Nanobody swaps against ribonuclease P protein subunit p29

The target is ribonuclease P protein subunit p29 from Phlebotominae.

Target sequence: MSSKHFICQRKGVSLDDAEMLHDLWSQYAEGFLKQHNINEDNVKSRSDLKDIVQKMELIGAKIEIKKAKCSSIVGTRGIIIMDSKNMLTLVNLAGRVIHLPKIDCVFEMSIGNLTLLVFGKFLTMRIADRCVKTYKNVLSHEL

Starting nanobody, numbered sequentially rather than by an antibody scheme: QVQLVESGGGLVQPGRSLRLSCAASGYTVSNYYMAWYRQAPGKQRELVASITFSGRIKYADSVKGRFTISRDNGKNTVYLQMNSLKPEDTAVYYCNVNRRDYWGQGTQVTVSS

The two are predicted to dock like this:
């Protein structure tokens, strides 16, 4: 019974659990942007925005999938509950778990009034891509 | 930079209805836990209704069946529809985002004959 107890402690992320993660993440993300003096008035002029996004914790972020290999999940809104090297795992608004390869996805992420278009391939180990101008500038400088 | 502006309060007779509005700036209300609280004179502020970003709703037992929380994402506004008002509902009503310790002026609701 001991191994099953260990597994059960990590098993099943409800929509309630995901919403709690989102509440915490939202406070974190707002504080993080405030700490860096990022707001809707200056965000387009900030060359360091890509570096900030790369360093941000994503567990709890609310996203909307804009592009994915599986077209049936495009438009899905959900909360990221797991952020591994190559995968995002999210709970959608119906409470269903979706596993999303990072290399295959593009999503929107909102913080306050800001909306960021994020390419999942930039959230894996140094996979270069030319799709996001700000991200490409960071990657082209070989950070 | 965050502003929450409550409106729609007033003096009404028991049994009547009011709709409160909470206009938010600096937040997209559909992305956050939003709530209405109220505070009667000499009492602690208490939760009245809440709505999560996913649309899950909770009510205090004292208002269940009479009050309805909703949001209009196009107007970036959260509402509290208050029906069958009772004198016990008399309070200043506050809108709150993401459980933060930030409170505006609120809107007064007075239910009296």
């Amino acid at each position: 019974m001991s191994s099953k107890h260990f597994i059960c402690q990590r098993k099943g992320v409800s929509l309630d659990d995901a919403e709690m993660l989102h509440d915490l993440w939202s406070q974190y993300a707002e504080g993080f942007l405030k700490q860096h003096n990022i707001n809707e008035d200056n965000v387009k002029s900030r060359s360091d925005l890509k570096d900030i996004v790369q360093k941000m914790e994503l567990i709890g972020a609310k996203i909307e999938i804009k592009k994915a290999k599986c077209s049936s999940i495009v438009g899905t809104r959900g909360i990221i509950i797991m952020d591994s090297k190559n995968m995002l795992t999210l709970v959608n608004l119906a409470g269903r778990v979706i596993h999303l390869p990072k290399i295959d996805c593009v999503f929107e992420m909102s913080i306050g009034n800001l909306t960021l278009l994020v390419f999942g391939k930039f959230l894996t180990m140094r996979i270069a891509d030319r799709c996001v101008k700000t991200y490409k500038n960071v990657l082209s400088h070989e950070l | 930079q965050v502003q929450l502006v409550e409106s729609g309060g007033g003096l009404v007779q028991p049994g009547r209805s009011l709709r409160l509005s909470c206009a938010a700036s600096g937040y997209t209300v559909s992305n956050y836990y939003m709530a209405w609280y109220r505070q009667a004179p000499g009492k602690q502020r208490e939760l009245v209704a809440s709505i999560t970003f996913s649309g899950r709703i909770k009510y205090a037992d004292s208002v269940k069946g009479r009050f309805t929380i909703s949001r209009d994402n196009g107007k970036n506004t959260v509402y509290l529809q208050m029906n069958s008002l009772k004198p016990e509902d008399t309070a200043v009503y506050y809108c709150n985002v993401n459980r933060r310790d930030y409170w505006g002026q609120g809107t007064q609701v007075t239910v009296s004959s």

Every structure and outcome here is a computer prediction, with no binding measured.

The first design swaps the nanobody's glycine 26 to histidine in CDR1 and aspartate 101 to arginine in CDR3. Neither old residue has contacts to report, since the starting nanobody cannot be placed reliably. The pair is predicted to improve binding, and this becomes the working design. His26 hydrogen bonds to target Glu40, while Arg101 lies against target Gln27 and Glu30, forming a salt bridge with the latter. Replacing a negative charge with a positive one plausibly suits this acidic patch, though either swap could be responsible.

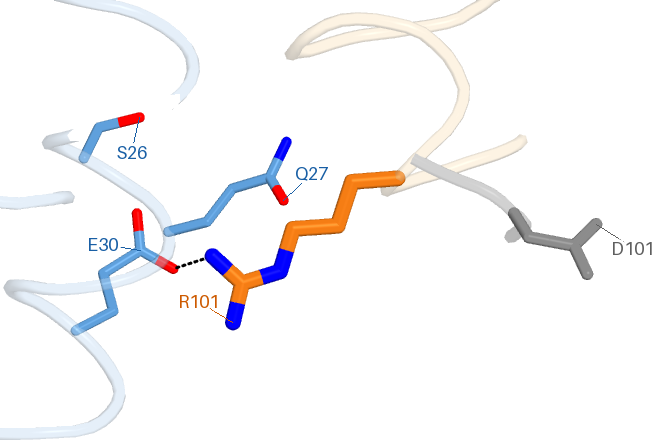
Aspartate 101 to arginine near target Gln27 and Glu30, with the old binder overlaid on the new pose (old side chain gray, new orange, target residues blue). Only one of the repeated predictions is pictured each time, with dashes for its possible hydrogen bonds; only those that persist from model to model count as bonds in the text.

Next come serine 54 to tyrosine, arginine 56 to leucine and tyrosine 102 to phenylalanine. Ser54 and Tyr102 hydrogen bond to target Glu19 and Glu30 respectively, and Arg56 makes a salt bridge with target Asp16. This design comes out far behind in the prediction, with no dependable placement. Disturbing three polar links to carboxylates at once is the likely cost.

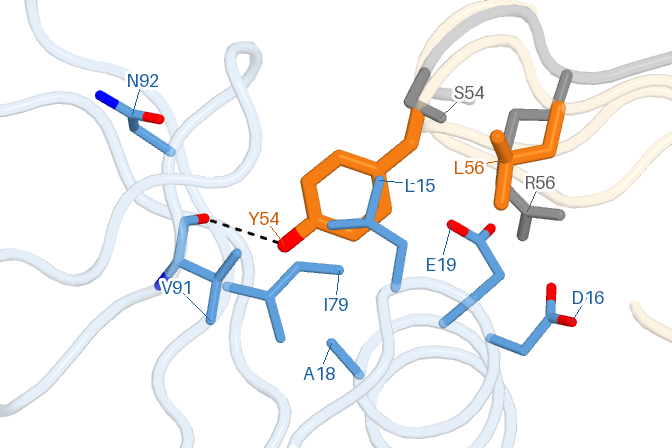
Serine 54 to tyrosine and arginine 56 to leucine, with target Leu15, Asp16 and Glu19.

Another design swaps tyrosine 32 to lysine and threonine 52 to tyrosine. Tyr32 rests against target Ser26 and Gly112, hydrogen bonding to the glycine's backbone, and Thr52 touches and hydrogen bonds to target Glu19. The swaps are predicted to destabilize the complex severely, leaving its arrangement uncertain. Lysine lacks the flat ring, and tyrosine may be too large for threonine's place.

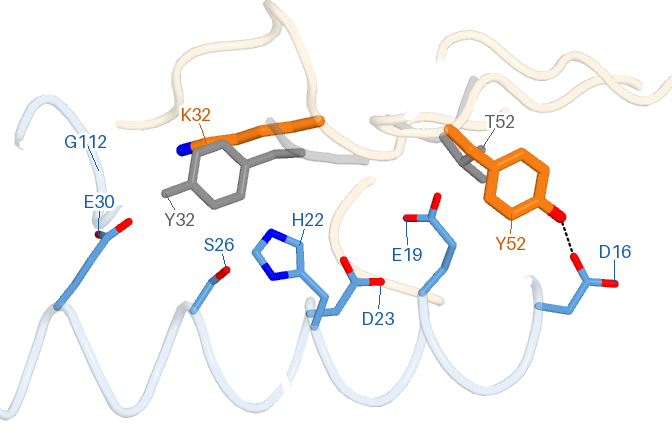
Tyrosine 32 to lysine and threonine 52 to tyrosine, with target Glu19, Ser26 and Gly112.

Tyrosine 27 to glycine is paired with arginine 56 to tryptophan. Tyr27 lies against target Glu30 and Gly112 and hydrogen bonds to Glu30, while Arg56 pairs with target Asp16. Binding is predicted to be badly impaired, and no clear pose emerges. Glycine has no side chain to offer and tryptophan no charge, so both ends of the interface probably suffer.

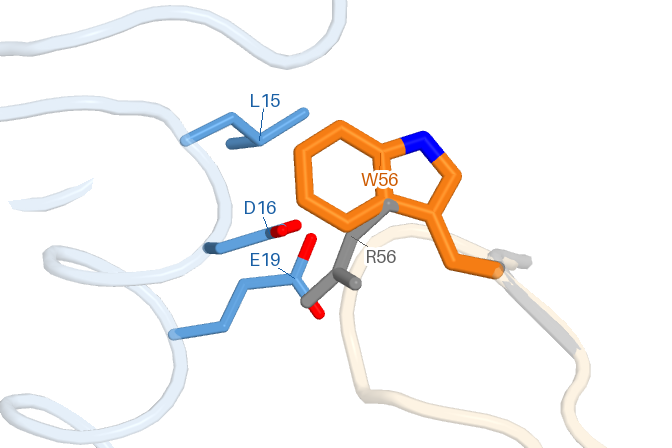
Arginine 56 to tryptophan, overlaid on the earlier pose, near target Asp16 and Glu19.

Returning histidine 26 to glycine and swapping arginine 56 to asparagine alters the partners of target Glu40 and Asp16. The design falls far behind in the prediction and cannot be positioned with confidence. Asparagine is polar but short and neutral, which may make it a poor substitute for arginine, although the missing histidine could matter as much.

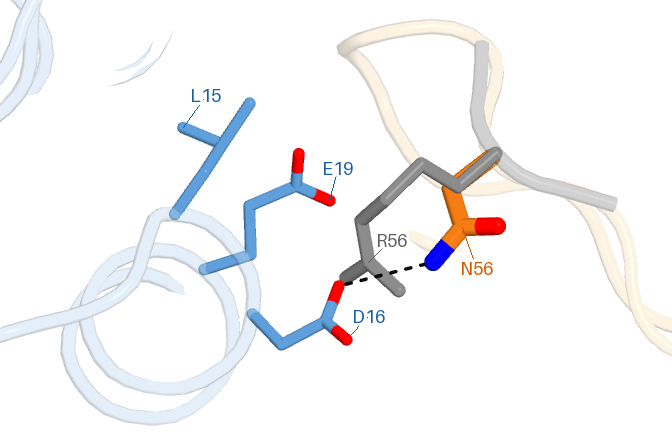
Arginine 56 to asparagine beside target Leu15, Asp16 and Glu19.

Then asparagine 31 goes to threonine and arginine 101 to lysine. Asn31 touches and hydrogen bonds to target Lys62, and its backbone bonds to target His22. Arg101 meets target Gln27 and Glu30. These modest-looking swaps are predicted to impair binding sharply, and the pose becomes unreliable. Lysine keeps the charge, so the cause may be the loss of arginine's broad guanidinium group, threonine's shorter reach, or both.

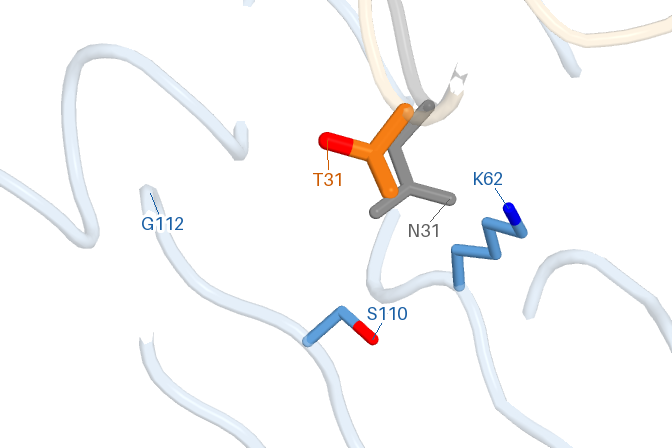
Asparagine 31 to threonine near target Lys62, Ser110 and Gly112.

The following design has serine 54 to aspartate and asparagine 98 to proline. The old residues hydrogen bond to target Glu19 and Ser26 respectively. Strong destabilization of the complex is predicted, with no trustworthy structure. Aspartate would put like charges together at Glu19, and proline may distort CDR3.

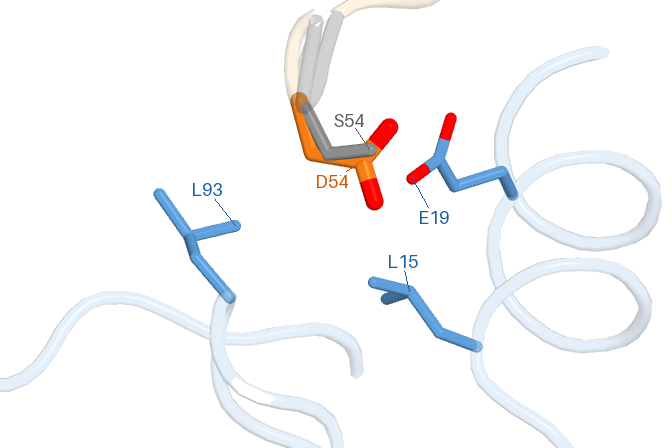
Serine 54 to aspartate, overlaid on the earlier pose, with target Leu15, Glu19 and Leu93.

Three swaps follow: threonine 28 to serine, serine 30 to glycine and phenylalanine 53 to leucine. Thr28 makes a backbone-to-backbone hydrogen bond with target Gly112 and also bonds to target Asn113. Ser30 has no consistent partner, and Phe53 sits against target Glu19, His22, Lys62, Ile79 and Leu93. The trio comes out ahead in the prediction and becomes the working design.

Ser28 keeps only the Gly112 bond, and Gly30 remains unengaged. Leu53 nestles among the same residues, now meeting Glu19 through a backbone hydrogen bond. Neighboring Ser54 gains its own backbone bond to Glu19 and contact with target Leu15 and Leu93. Meanwhile Asn31 loses its close fit against Lys62, and Asn98 its bond to target Ser26. The smaller leucine may let CDR2 settle closer, but no swap is tested alone.

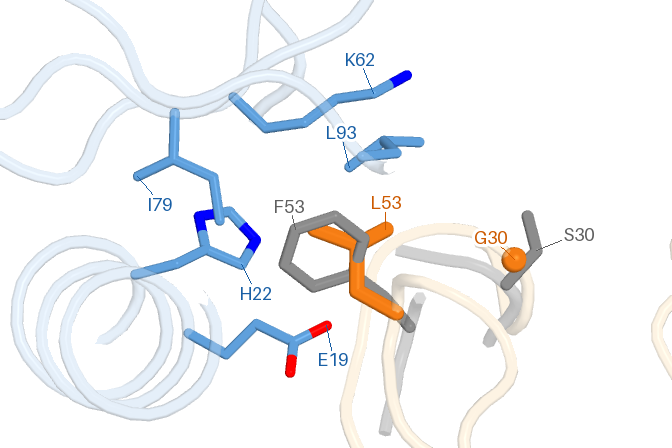
Phenylalanine 53 to leucine and serine 30 to glycine, with target Glu19, His22, Lys62, Ile79 and Leu93.

From there, tyrosine 27 goes to histidine, leucine 53 to lysine and arginine 99 to lysine. Tyr27 engages target Glu30 and Gly112, Leu53 occupies the patch around target Ile79, and Arg99 touches target Met20 and forms a salt bridge with target Asp23. Binding is predicted to be greatly impaired, with no settled placement. One plausible problem is a positive charge at 53, among hydrophobic residues and next to target Lys62.

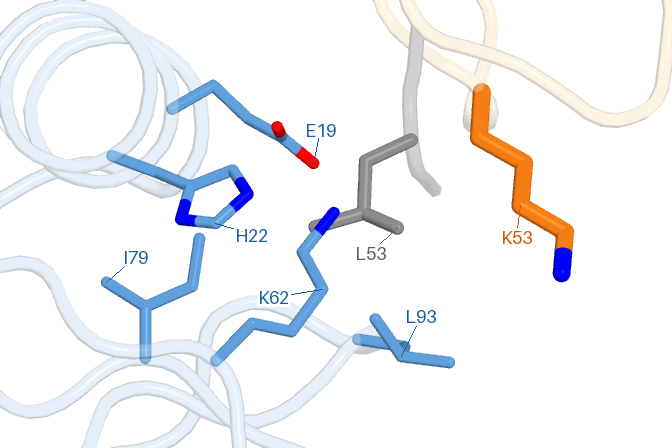
Leucine 53 to lysine among target His22, Lys62, Ile79 and Leu93.

Valine 29 to isoleucine and methionine 34 to threonine involve two CDR1 residues with no lasting hold on the target. Together they are predicted to stabilize the complex, and both join the working design. Neither new residue makes a steady contact, but Ser28 gains a hydrogen bond to target Asn113. The contacts explain little here, though a change in how the loop is supported is possible.

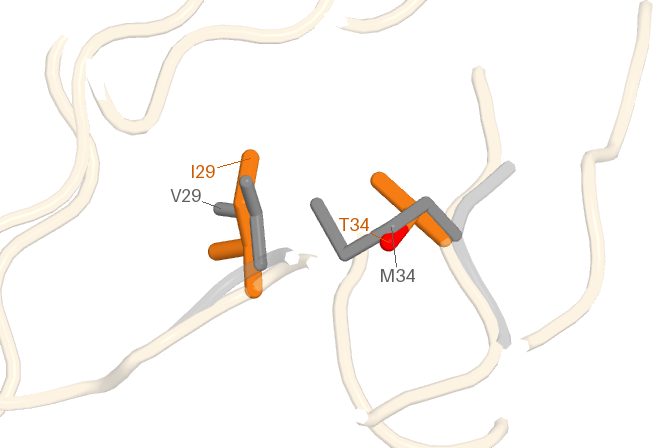
Valine 29 to isoleucine and methionine 34 to threonine, with no target residue near enough to draw.

The next design combines tyrosine 27 to tryptophan, asparagine 31 to glutamate and serine 54 to threonine. Tyr27 hydrogen bonds to target Glu30, Asn31 to target His22 and Lys62, and Ser54 to target Glu19 while touching Leu15 and Leu93. It comes out well behind in the prediction, without a credible pose. All three replacements are larger, so crowding is a possible cause, and tryptophan also lacks tyrosine's hydroxyl.

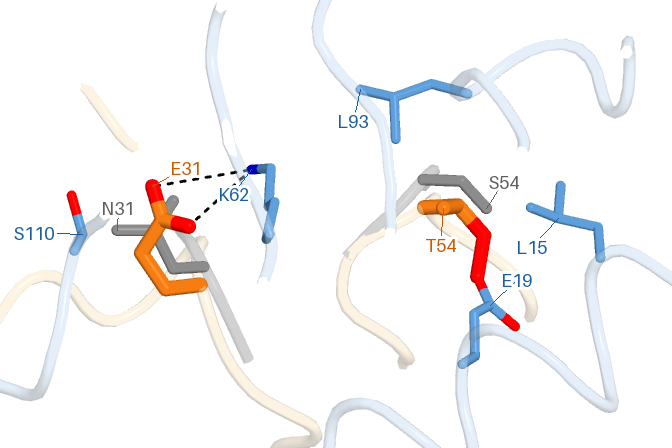
Serine 54 to threonine and asparagine 31 to glutamate, with target Leu15, Glu19, Lys62 and Leu93.

In CDR3, asparagine 98 to histidine accompanies arginine 99 to histidine. Asn98 only grazes target Asp23, Ser26, Gln27 and Glu30, whereas Arg99 has its salt bridge to Asp23. The pair is predicted to impair binding. His98 makes fuller contact with Asp23, Ser26 and Gln27, but His99 holds Asp23 by a hydrogen bond instead of a salt bridge, and Arg101 fits less closely against Glu30. The added contact apparently cannot offset those losses.

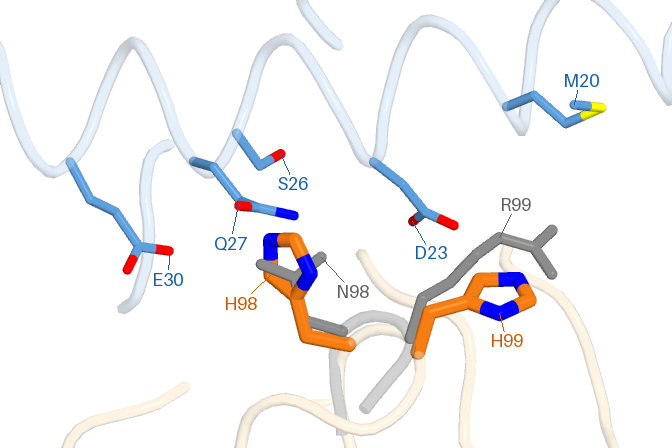
Asparagine 98 to histidine and arginine 99 to histidine, with target Asp23, Ser26, Gln27 and Glu30.

Histidine 26 to tyrosine and tyrosine 27 to arginine replace the hydrogen-bonding partners of target Glu40 and Glu30. The complex is predicted to be heavily destabilized. Tyr26 merely brushes target Glu30 and Asn113, and Arg27 makes a backbone hydrogen bond to Asn113 but no salt bridge. Leu53 gains contact with target Glu19, yet Ser28 loses its bonds to target Gly112 and Asn113, and Tyr32 no longer rests on Gly112. CDR1 seems to slip from its seat.

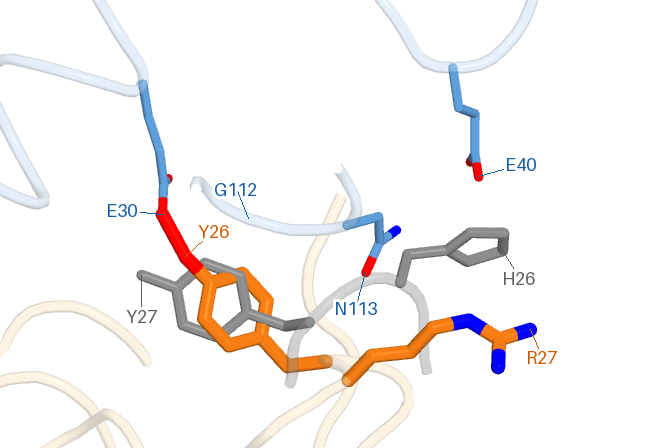
Tyrosine 27 to arginine and histidine 26 to tyrosine, with target Glu30, Glu40, Gly112 and Asn113.

Another combination is histidine 26 to glycine, leucine 53 to tryptophan and asparagine 98 to lysine. His26 bonds to target Glu40, Leu53 sits against target His22, Lys62, Ile79 and Leu93, and Asn98 makes only glancing contact. The prediction puts this design far behind and leaves its position unresolved. The Glu40 partner is gone, and tryptophan may overfill a space that accepts leucine or phenylalanine.

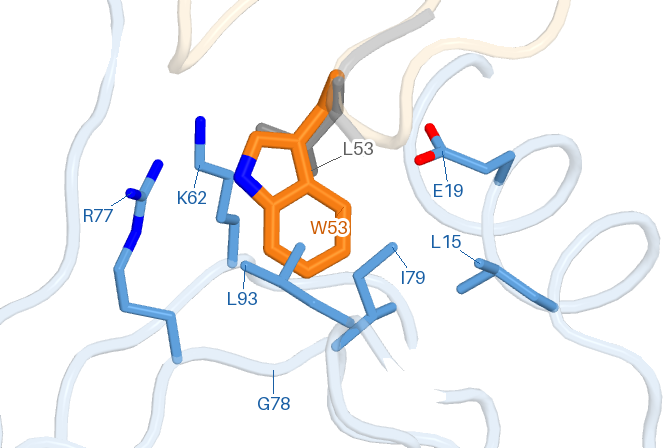
Leucine 53 to tryptophan near target Lys62, Ile79 and Leu93.

Histidine 26 to proline comes with leucine 53 to glutamine and serine 54 to glycine. The old residues meet target Glu40, the Ile79 patch and Glu19 respectively. Binding is predicted to be severely impaired, with no convincing pose. The likely reasons are two lost hydrogen-bonding side chains and a polar amide on a partly hydrophobic surface.

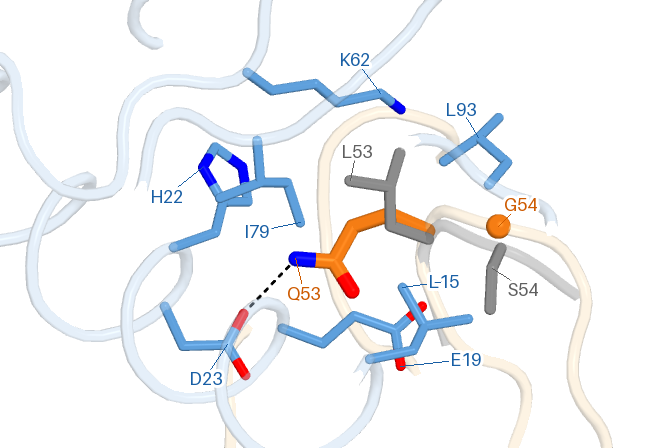
Leucine 53 to glutamine and serine 54 to glycine, with target Leu15, Glu19, Ile79 and Leu93.

Asparagine 31 to aspartate and leucine 53 to arginine change two residues that both contact target His22 and Lys62. This design lands far behind in the prediction, and its placement is uncertain. Aspartate could in principle pair with Lys62, but any benefit may be outweighed by pushing arginine against that lysine and its hydrophobic neighbors.

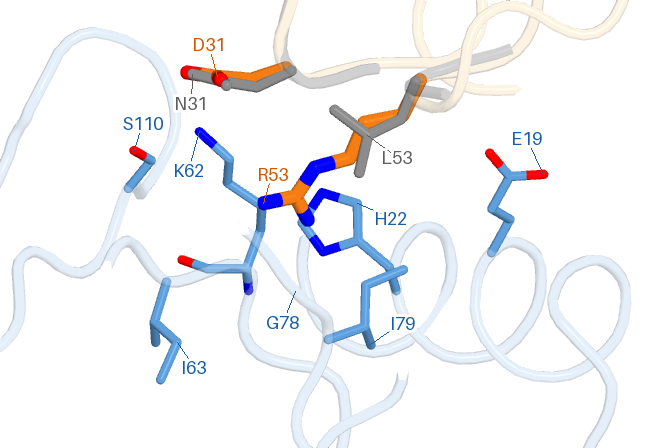
Leucine 53 to arginine and asparagine 31 to aspartate, overlaid on the earlier pose, with target His22, Lys62 and Ile79.

The best design overall carries glycine 26 to histidine, threonine 28 to serine, valine 29 to isoleucine, serine 30 to glycine, methionine 34 to threonine, phenylalanine 53 to leucine and aspartate 101 to arginine. It comes out far ahead of the start in the prediction, though confidence in its interface is only moderate.

Final sequence: QVQLVESGGGLVQPGRSLRLSCAASHYSIGNYYTAWYRQAPGKQRELVASITLSGRIKYADSVKGRFTISRDNGKNTVYLQMNSLKPEDTAVYYCNVNRRRYWGQGTQVTVSS

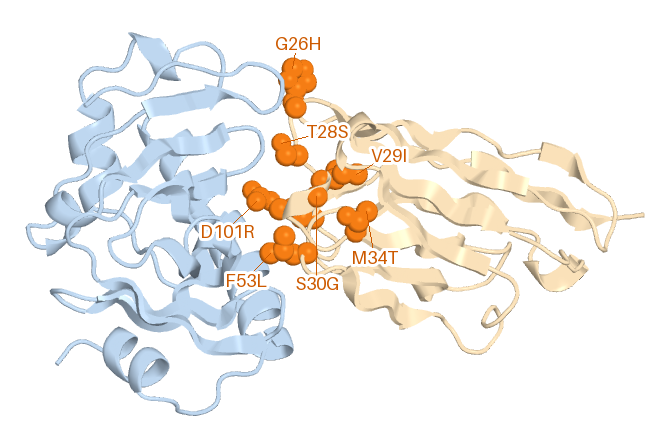
The final complex, with the target pale blue, the nanobody pale orange and side chains that differ from the start as orange spheres.

The predictions favor a binder that answers this target's acidic helical face with arginines and hydrogen-bond donors. Arg56 pairs with target Asp16 and Glu19, Arg99 with Asp23, and Arg101 with Glu30. Tyr27 and Tyr102 also bond to Glu30, His26 to Glu40, and the small hydroxyl residues Thr52 and Ser54 to Glu19. Around target Gly112 and Asn113, the favored arrangement is Ser28 with the rings of Tyr27 and Tyr32, while neutral Asn31 links target His22 and Lys62. Position 53 does best with a medium-sized hydrophobic side chain against target Ile79 and Leu93.

The predictions disfavor replacing those arginines, even with lysine, removing His26 or the interface tyrosines, changing Asn31, enlarging positions 52 or 54, and putting charged, polar or very bulky residues at 53. Since every design changes several residues, these preferences are inferred from combinations.